# A minibinder against a gliding motility-associated C-terminal domain-containing protein

The target is a gliding motility-associated C-terminal domain-containing protein from a Bacteroidota bacterium.

Target sequence: MHTINIASTLLVLAPNVFTPNGDGKNDTFTLVVKGAKTFQVSIVNRWGIQIHAWEKGNDMHWDGHTVTGQECSQGVYYYTITGVLENGEAFKQGSLHLMR

Starting binder sequence: GPSPEDIATPEEEKEIYDILDVIGTPESRAKVERIIARGLGRRALRAVRRLYAIYQNNPDYKDVIQEALDEMLDSILAAS

Here is the predicted structure of the unmutated complex.
Amino acid sequence: MHTINIASTLLVLAPNVFTPNGDGKNDTFTLVVKGAKTFQVSIVNRWGIQIHAWEKGNDMHWDGHTVTGQECSQGVYYYTITGVLENGEAFKQGSLHLMR
Amino acid sequence: GPSPEDIATPEEEKEIYDILDVIGTPESRAKVERIIARGLGRRALRAVRRLYAIYQNNPDYKDVIQEALDEMLDSILAAS
């Protein structure tokens, strides 16, 4: 008899664009992660440099600034998510447009 | 008392309820009413705005988004 471990899957729901222009609408980027007890999100620019990150918990968003408060330029950014599941780690990736 | 920066205006409260007409549940509406009564309406506004943007890109996942909304609202209530 074989024991079958049902693998959990990582579900990530994200917007495709945000507009950090101060009008109160879509000024921040966040996403929904399901299937993980904990997770980390990393935002990288088009050159692969990490510019922001967060973990499951408080402050799970990006306002379009670097950690030193410099405004990030308009363009394509990428997010990566690493989630800790019952049966190990899972990895998801996607893209996002910062528009001004 | 609540911080003035967290208090929603009447216009902001209307936006919250307009979004809830699309992605809300009776449970999330009740939680939002409590959050507003505590002077934390702008925290609810940020939560519903963020989830609405996700919903617009993922309309087939309304139930998942509604669950996430309840979690965010619970977090606001627990911190207040």
């Amino acid at each position: 008899m074989h024991t079958i471990n049902i693998a959990s899957t990582l579900l990530v729901l994200a917007p495709n664009v945000f507009t950090p222009n101060g009008d109160g609408k879509n000024d921040t980027f966040t996403l929904v992660v399901k299937g993980a007890k904990t997770f980390q999100v990393s935002i990288v620019n088009r050159w692969g440099i990490q510019i922001h990150a967060w973990e499951k918990g408080n402050d799970m968003h990006w306002d379009g600034h670097t950690v030193t408060g410099q405004e990030c330029s308009q363009g394509v950014y990428y997010y990566t998510i690493t989630g800790v599941l019952e049966n190990g780690e899972a990895f998801k990736q996607g893209s996002l447009h910062l528009m001004r | 008392g609540p911080s003035p920066e967290d208090i929603a205006t009447p216009e902001e409260e209307k936006e919250i309820y307009d979004i809830l007409d699309v992605i809300g549940t009776p449970e999330s509406r009740a939680k939002v009413e409590r959050i507003i009564a505590r002077g934390l309406g702008r925290r609810a506004l940020r939560a519903v705005r963020r989830l609405y943007a996700i919903y617009q890109n993922n309309p087939d996942y309304k139930d998942v988004i509604q669950e996430a909304l309840d979690e965010m609202l619970d977090s606001i209530l627990a911190a207040s």

All structures and binding effects described here are computed predictions, not laboratory measurements.

## Binder helices 3 and 4 and the loop between them

Arg50Tyr, in helix 3 of the binder, is computed to be strongly unfavorable relative to the starting design, which is the incumbent. Arg50 hydrogen-bonds to target Thr28 and lies against Thr30, whereas the mutant cannot be placed on the target with confidence. A rigid phenol ring probably cannot reproduce the reach and hydrogen-bond geometry of arginine.

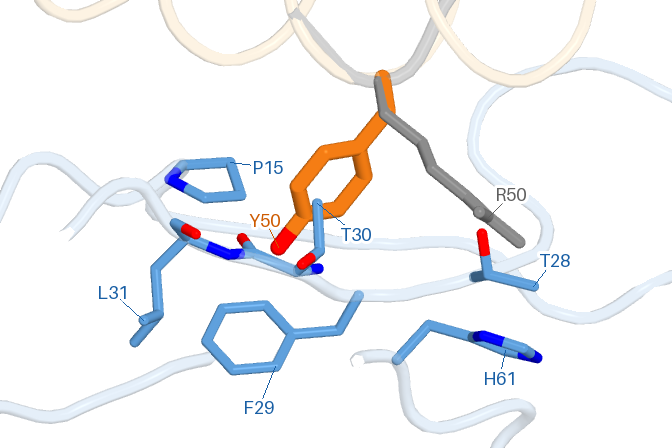
Arg50Tyr is overlaid on the earlier pose, with the old side chain gray, the new one orange and target residues, including Thr28, Thr30 and His61, blue. These views use one predicted model apiece and draw its polar contacts as dashes; the description keeps to bonds found in a majority of the models.

Glu67Asp, in helix 4, is computed to be neutral and is not carried forward. Both side chains only graze target Lys34, so shortening this one while keeping its charge seems to disturb little.

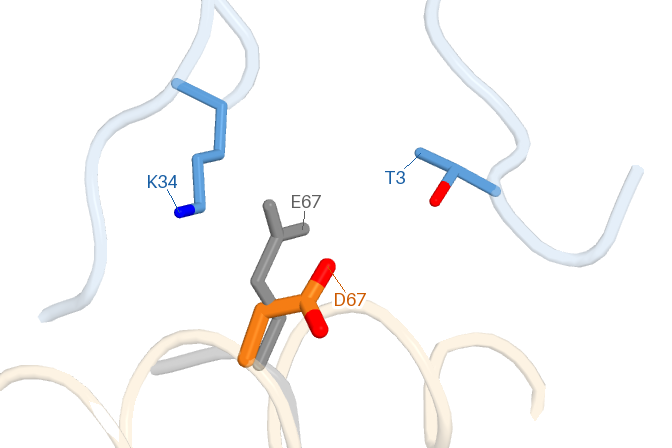
Glu67Asp is shown with target Thr3 and Lys34.

Pairing Ala53Ser in helix 3 with Tyr61Leu in the following loop is computed to be highly unfavorable. In the incumbent, Ala53 just brushes target Pro15 and Asn26, while Tyr61 rests on target Leu11 and Leu13. No reliable binding mode emerges for the mutant. Losing the broad ring over those leucines is a plausible cause, although the polar serine may contribute.

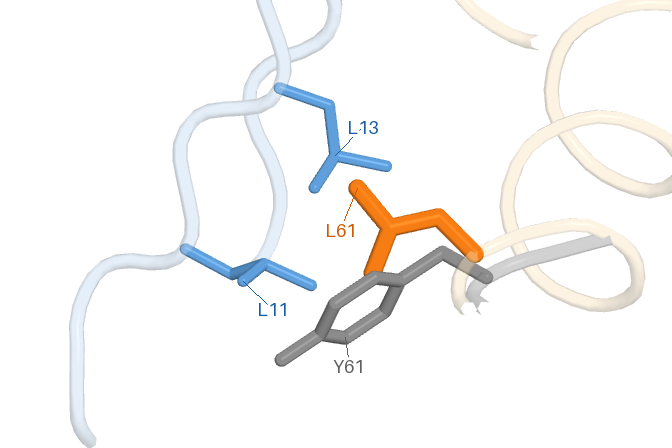
Tyr61Leu, overlaid on the earlier pose, appears beside target Leu11 and Leu13.

The mutant with Asn58Leu in the loop and Glu71Ala in helix 4 is computed to be very unfavorable. Asn58 contacts target Leu13 and hydrogen-bonds to the backbone of Ala14, and Glu71 forms a salt bridge with target Lys34. Neither replacement side chain can supply those polar interactions, and either loss could explain why the mutant's position on the target is uncertain.

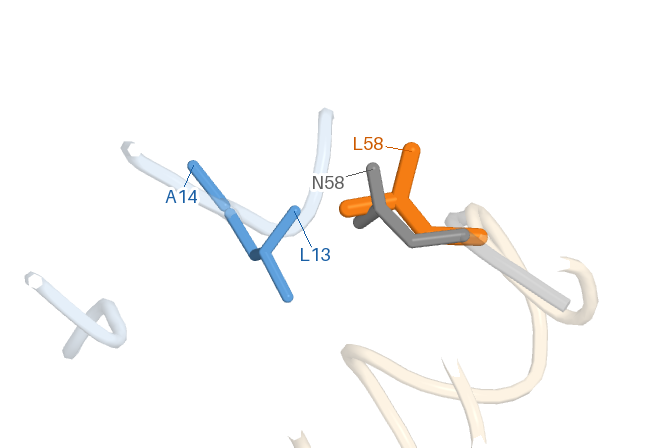
Asn58Leu is superimposed on the earlier pose next to target Leu13 and Ala14.

For Asn57Ser, at the end of helix 3, the computed effect is strongly unfavorable. Asn57 hydrogen-bonds to the backbone of target Ala14 and sits against Pro15 and Asn16; with serine, no dependable complex is predicted. Serine is also polar, but it is probably too short to reach the same backbone group and fill the same space.

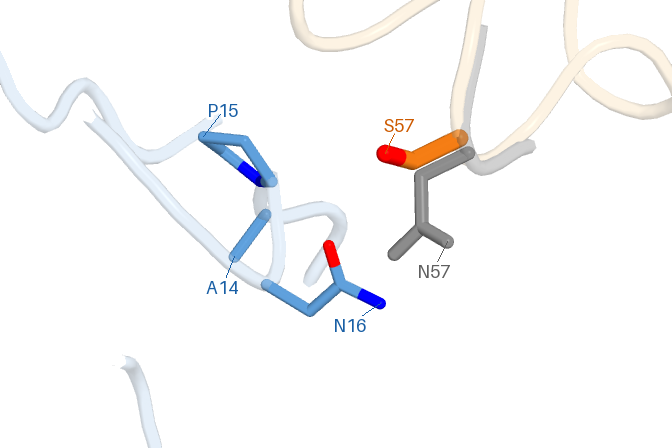
Asn57Ser is shown with target Ala14, Pro15 and Asn16.

Together, Ile65Met and Ala68Val in helix 4 are computed to be highly unfavorable. Ile65 makes only glancing contact with target Leu13, while the methyl group of Ala68 fits against target Val32. The mutant has no well-defined placement. A branched valine may crowd that close approach, and it suits a helix less well than alanine, but its effect cannot be separated from that of the methionine.

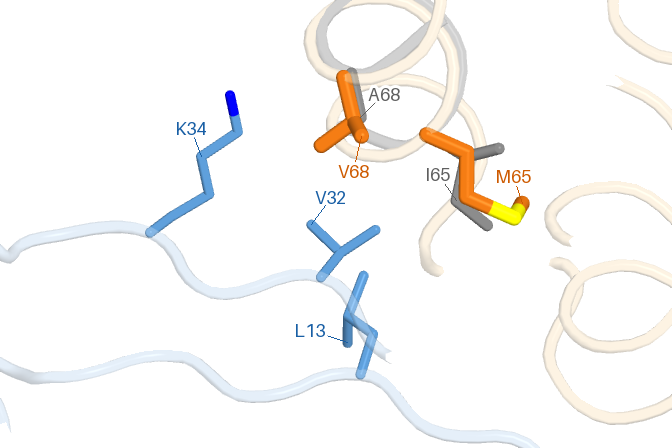
Ala68Val and Ile65Met are overlaid on the earlier pose near target Leu13, Val32 and Lys34.

## Around the target's Gly24 loop and Lys34 strand

Arg49Ser, in helix 3, is computed to make little difference, and the starting design remains the incumbent. Arg49 hydrogen-bonds to the backbone of target Gly24, which serine hardly reaches. Meanwhile, Glu15 in binder helix 1 gains a salt bridge with target Lys25, which may offset the lost hydrogen bond.

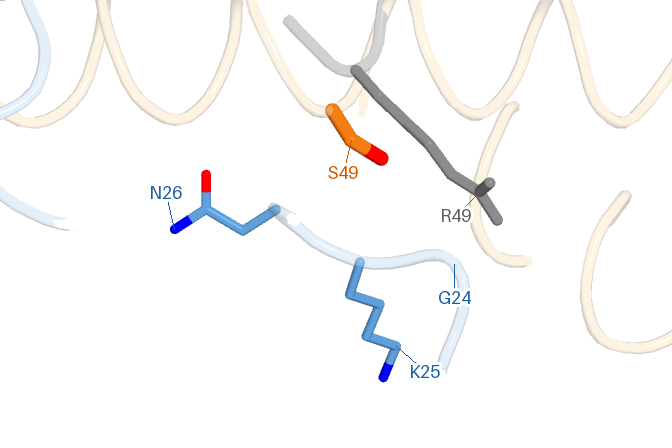
Arg49Ser appears alongside target Gly24, Lys25 and Asn26.

Combining Arg49Lys with Leu51Ala, both in helix 3, is computed to be very unfavorable. The incumbent has the hydrogen bond from Arg49 to target Gly24 and a faint contact between Leu51 and target Val32, while the mutant cannot be positioned reliably. Since serine is tolerated at position 49, losing arginine alone is an unlikely explanation. Lysine may be poorly suited to the neighborhood of target Lys25, or Leu51 may support the binder's own fold.

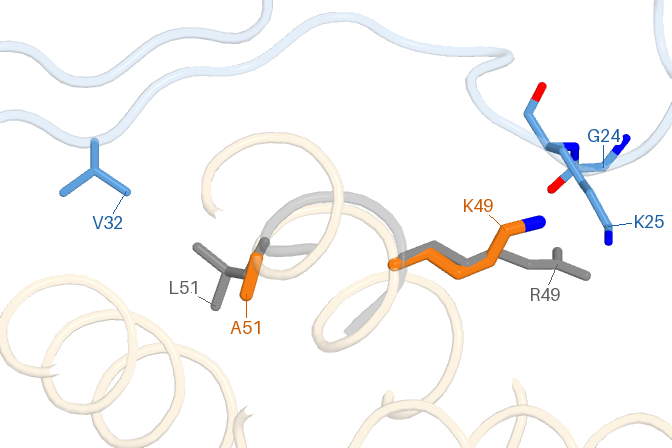
Arg49Lys and Leu51Ala are superimposed on the earlier pose with target Gly24, Lys25 and Val32.

The helix 4 substitution Glu71Gln is computed to be strongly unfavorable. Glutamine keeps roughly the shape of glutamate but lacks the charge for the salt bridge with target Lys34, and the predicted complex becomes uncertain. Because nothing else is substituted, this points to the negative charge at position 71 as important.

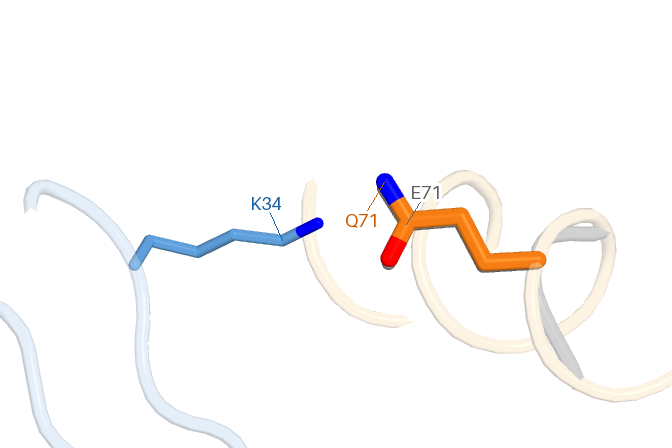
Glu71Gln, overlaid on the earlier pose, is drawn with target Lys34.

With Ala53Phe in helix 3, the computed outcome is unfavorable. Where alanine only skims target Pro15 and Asn26, phenylalanine presses against both and reaches Val17. However, binder Ile54 loses contact with target Ala14, and binder Asn57 loses its hydrogen bond to that residue's backbone along with its contact with target Asn16. The ring appears to gain its own packing by displacing its neighbors.

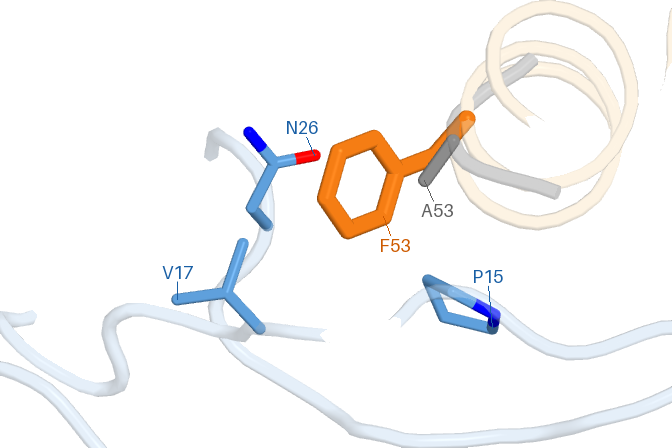
Ala53Phe is shown among target Pro15, Val17 and Asn26.

Arg49His, in helix 3, is computed to be favorable, and this mutant becomes the incumbent. The hydrogen bond to the backbone of target Gly24 gives way to packing between the histidine and target Lys25, and binder Glu15 gains a salt bridge with the same lysine. That bridge also appears with Ser49, without a net benefit, so the added packing is the likelier source of the difference between the two.

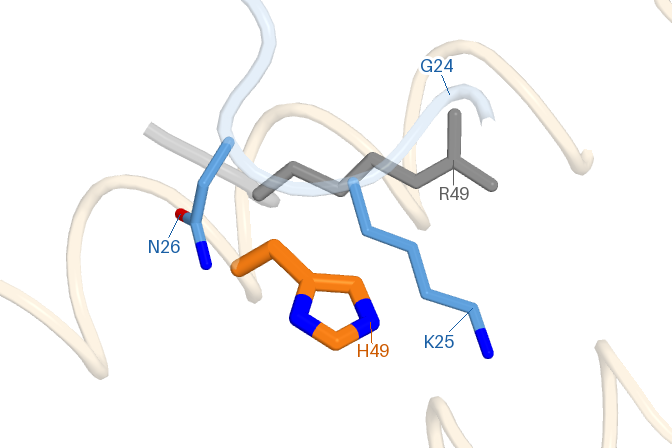
Arg49His is drawn with target Gly24, Lys25 and Asn26.

Against this new incumbent, His49Lys in helix 3 with Val64Phe in helix 4 is computed to be highly unfavorable. His49 leans on target Lys25, and Val64 nestles among target Leu11, Leu13 and Lys34; the mutant yields no trustworthy arrangement. Lysine would bring like charges together, and phenylalanine may overfill the valine's site. Neither is tested alone, so the cause stays open.

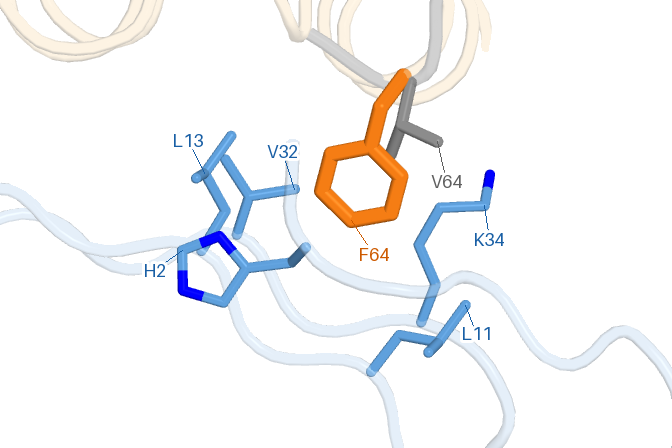
Val64Phe is shown with target His2, Leu11, Leu13, Val32 and Lys34.

## The binder loop near target Leu11 to Ala14

In the loop, Asn58Gln is computed to be unfavorable. Glutamine preserves both the contact with target Leu13 and the hydrogen bond to the Ala14 backbone, but neighboring binder Asn57 no longer packs against target Pro15. Accommodating the extra methylene group may shift this closely fitted segment.

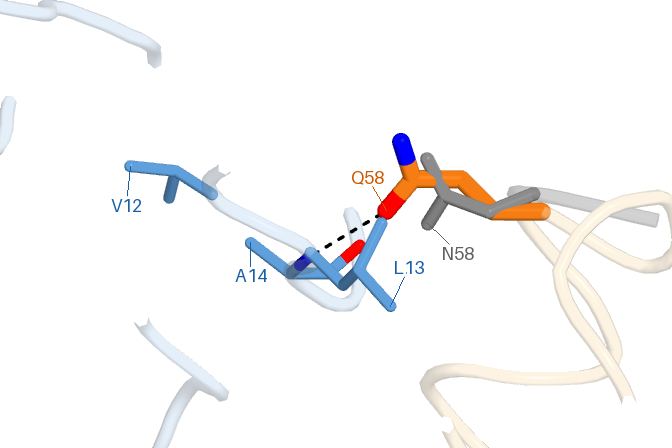
Asn58Gln appears beside target Val12, Leu13 and Ala14.

The computed effect of Arg50Lys in helix 3 plus Asp60Phe in the loop is very unfavorable. Lysine retains arginine's hydrogen bond to target Thr28 and its contact with Thr30. The backbone hydrogen bond from Asp60 to target His2 disappears, with phenylalanine finding no lasting partner, and binder Asn57 loses its hydrogen bond to target Ala14. These losses may account for the result, though they cannot be assigned to one substitution.

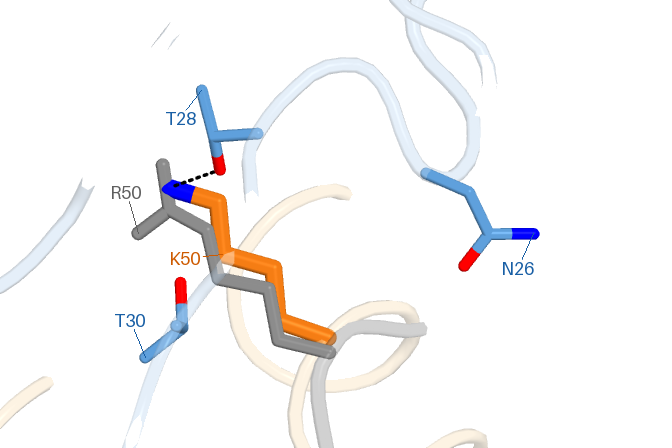
Arg50Lys is shown with target Asn26, Thr28 and Thr30.

Tyr61Phe, also in the loop, is computed to be about neutral, so the incumbent keeps its tyrosine. Either ring lies against target His2, Leu11 and Leu13. This suggests that the aromatic surface does the work and the hydroxyl adds little.

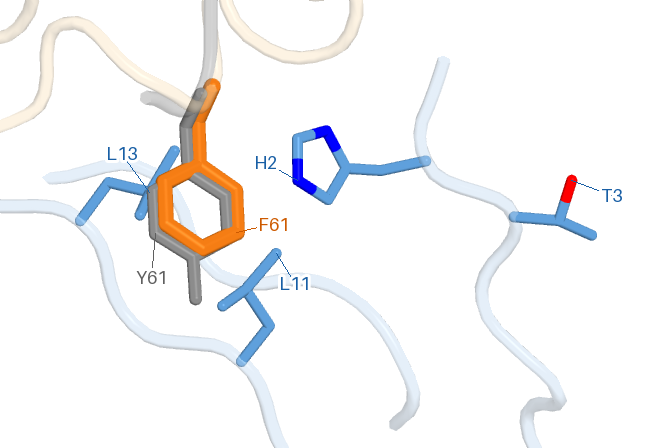
Tyr61Phe is drawn with target His2, Thr3, Leu11 and Leu13.

## The binder helices and the target surface from Asp23 to Thr30

His49Trp in helix 3 with Asp63Leu in helix 4 is computed to be strongly favorable, and both substitutions pass into a new incumbent. Histidine contacts target Lys25, whereas the larger tryptophan spans Lys25 and Asn26. Binder Glu15 also gains packing against target Lys25, and binder Leu45 against target Gly24, although binder Val64 loses touch with target Leu11.

Asp63 only grazes target His2, and Leu63 has no persistent target contact. The contacts therefore suggest that the broad indole ring matters most, by covering more of the target loop, but a contribution from Leu63 through charge or helix stability cannot be excluded.

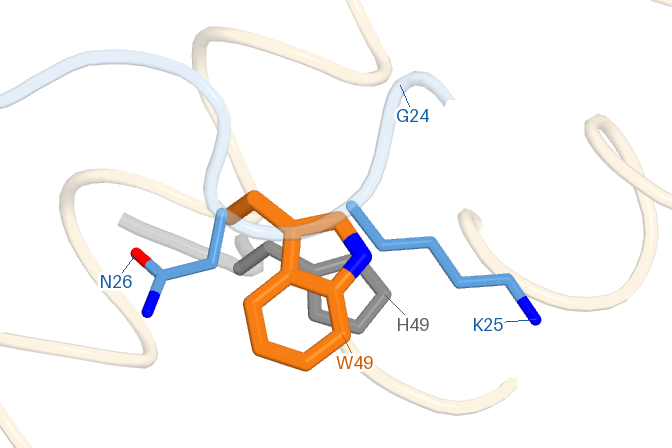
His49Trp appears alongside target Gly24, Lys25 and Asn26.

Introducing Glu15Asn in helix 1 and Ile65Ala in helix 4 is computed to be highly unfavorable. Glu15 both lies against target Lys25 and forms a salt bridge with it, while Ile65 scarcely meets target Leu13. The mutant settles into no convincing binding mode. The shorter, neutral asparagine cannot keep the ion pair, and alanine may leave a gap within the binder; either or both could be responsible.

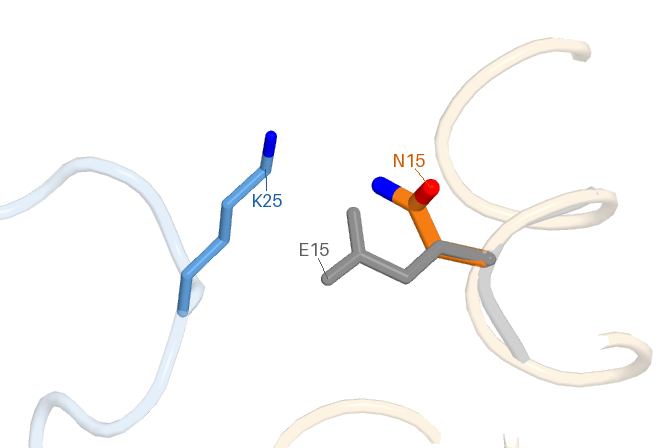
Glu15Asn is overlaid on the earlier pose beside target Lys25.

For Arg50His with Ile54Ala, both in helix 3, the computed outcome is strongly unfavorable. In this incumbent, Arg50 hydrogen-bonds to target Thr28 and contacts Thr30 and His61, while Ile54 fills a patch formed by target Leu13, Ala14, Pro15, Thr30 and Leu31. The mutant's placement is unresolved. Alanine would probably leave this largely nonpolar patch underfilled, and histidine lacks arginine's reach, but their separate costs are unknown.

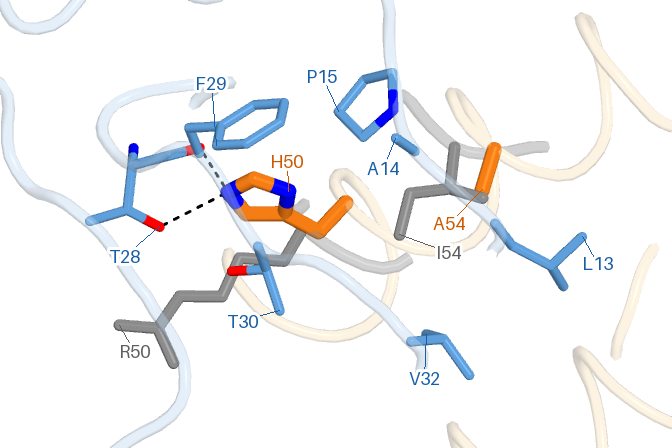
Arg50His and Ile54Ala are shown with target residues including Leu13, Ala14, Pro15, Thr28 and Thr30.

The mutant carrying Leu45Tyr in helix 3 and Glu67Leu in helix 4 is computed to be unfavorable. Tyrosine extends the leucine's contact with target Gly24 to Lys25, while Leu67 gives up the salt bridge that Glu67 makes with target Lys34 in this incumbent and finds no stable contact.

Elsewhere, binder Arg42 gains a hydrogen bond to the backbone of target Asp23, and binder Val64 regains target Leu11. However, binder Glu15, Trp49 and Arg50 lose packing against target Lys25, Asn26 and His61, respectively. The new contacts apparently fail to make up for the lost ones, and neither substitution is kept.

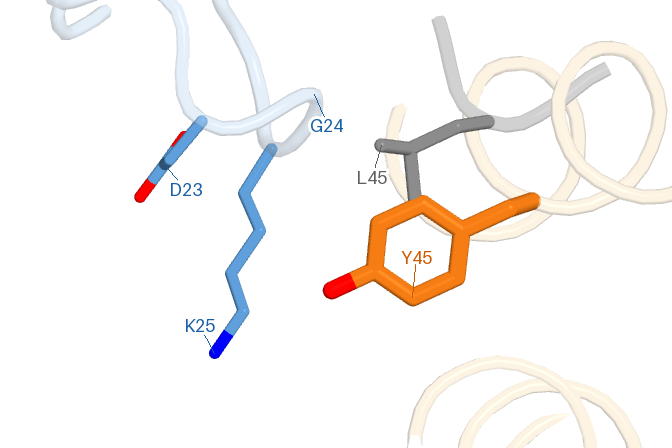
Leu45Tyr is drawn with target Asp23, Gly24 and Lys25.

## The interface as a whole

The best design overall differs from the start by Arg49Trp, reached through histidine, and Asp63Leu. It is computed to be far more favorable than the starting design, and its interface is predicted with confidence.

Final binder sequence: GPSPEDIATPEEEKEIYDILDVIGTPESRAKVERIIARGLGRRALRAVWRLYAIYQNNPDYKLVIQEALDEMLDSILAAS

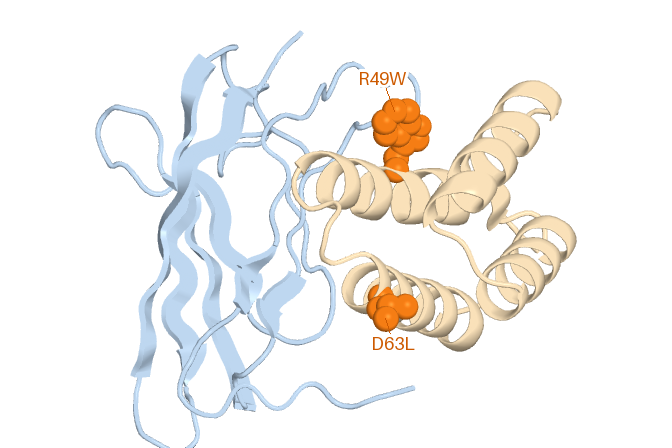
The whole final complex is shown with the target pale blue, the binder pale orange and the side chains introduced by Arg49Trp and Asp63Leu as orange spheres.

At the center of the interface, the predictions favor closely fitted nonpolar side chains: binder Ile54 in the patch around target Leu13 and Pro15, a tyrosine or phenylalanine at binder position 61 over target Leu11 and Leu13, and compact Val64 and Ala68 against the target's strands. The evidence for positions 54, 64 and 68 comes only from contacts and paired substitutions. Alongside these, the predictions favor asparagines at binder positions 57 and 58 to hydrogen-bond to the backbone of target Ala14, and arginine at position 50 to reach target Thr28 and Thr30.

Around that center, the predictions favor acidic partners for the target's lysines, with binder Glu15 facing Lys25, and binder Glu71, joined by Glu67, facing Lys34. The case is clearest for Glu71. The predicted gains both involve an aromatic ring at binder position 49 against target Lys25, with tryptophan, tested only alongside Leu63, also covering target Asn26.

The predictions argue against neutralizing Glu71, shortening Asn57, lengthening Asn58, replacing Arg50 with a ring or putting a bulky ring at position 53. More generally, they disfavor extra contacts that come at the expense of the existing backbone hydrogen bonds and salt bridges.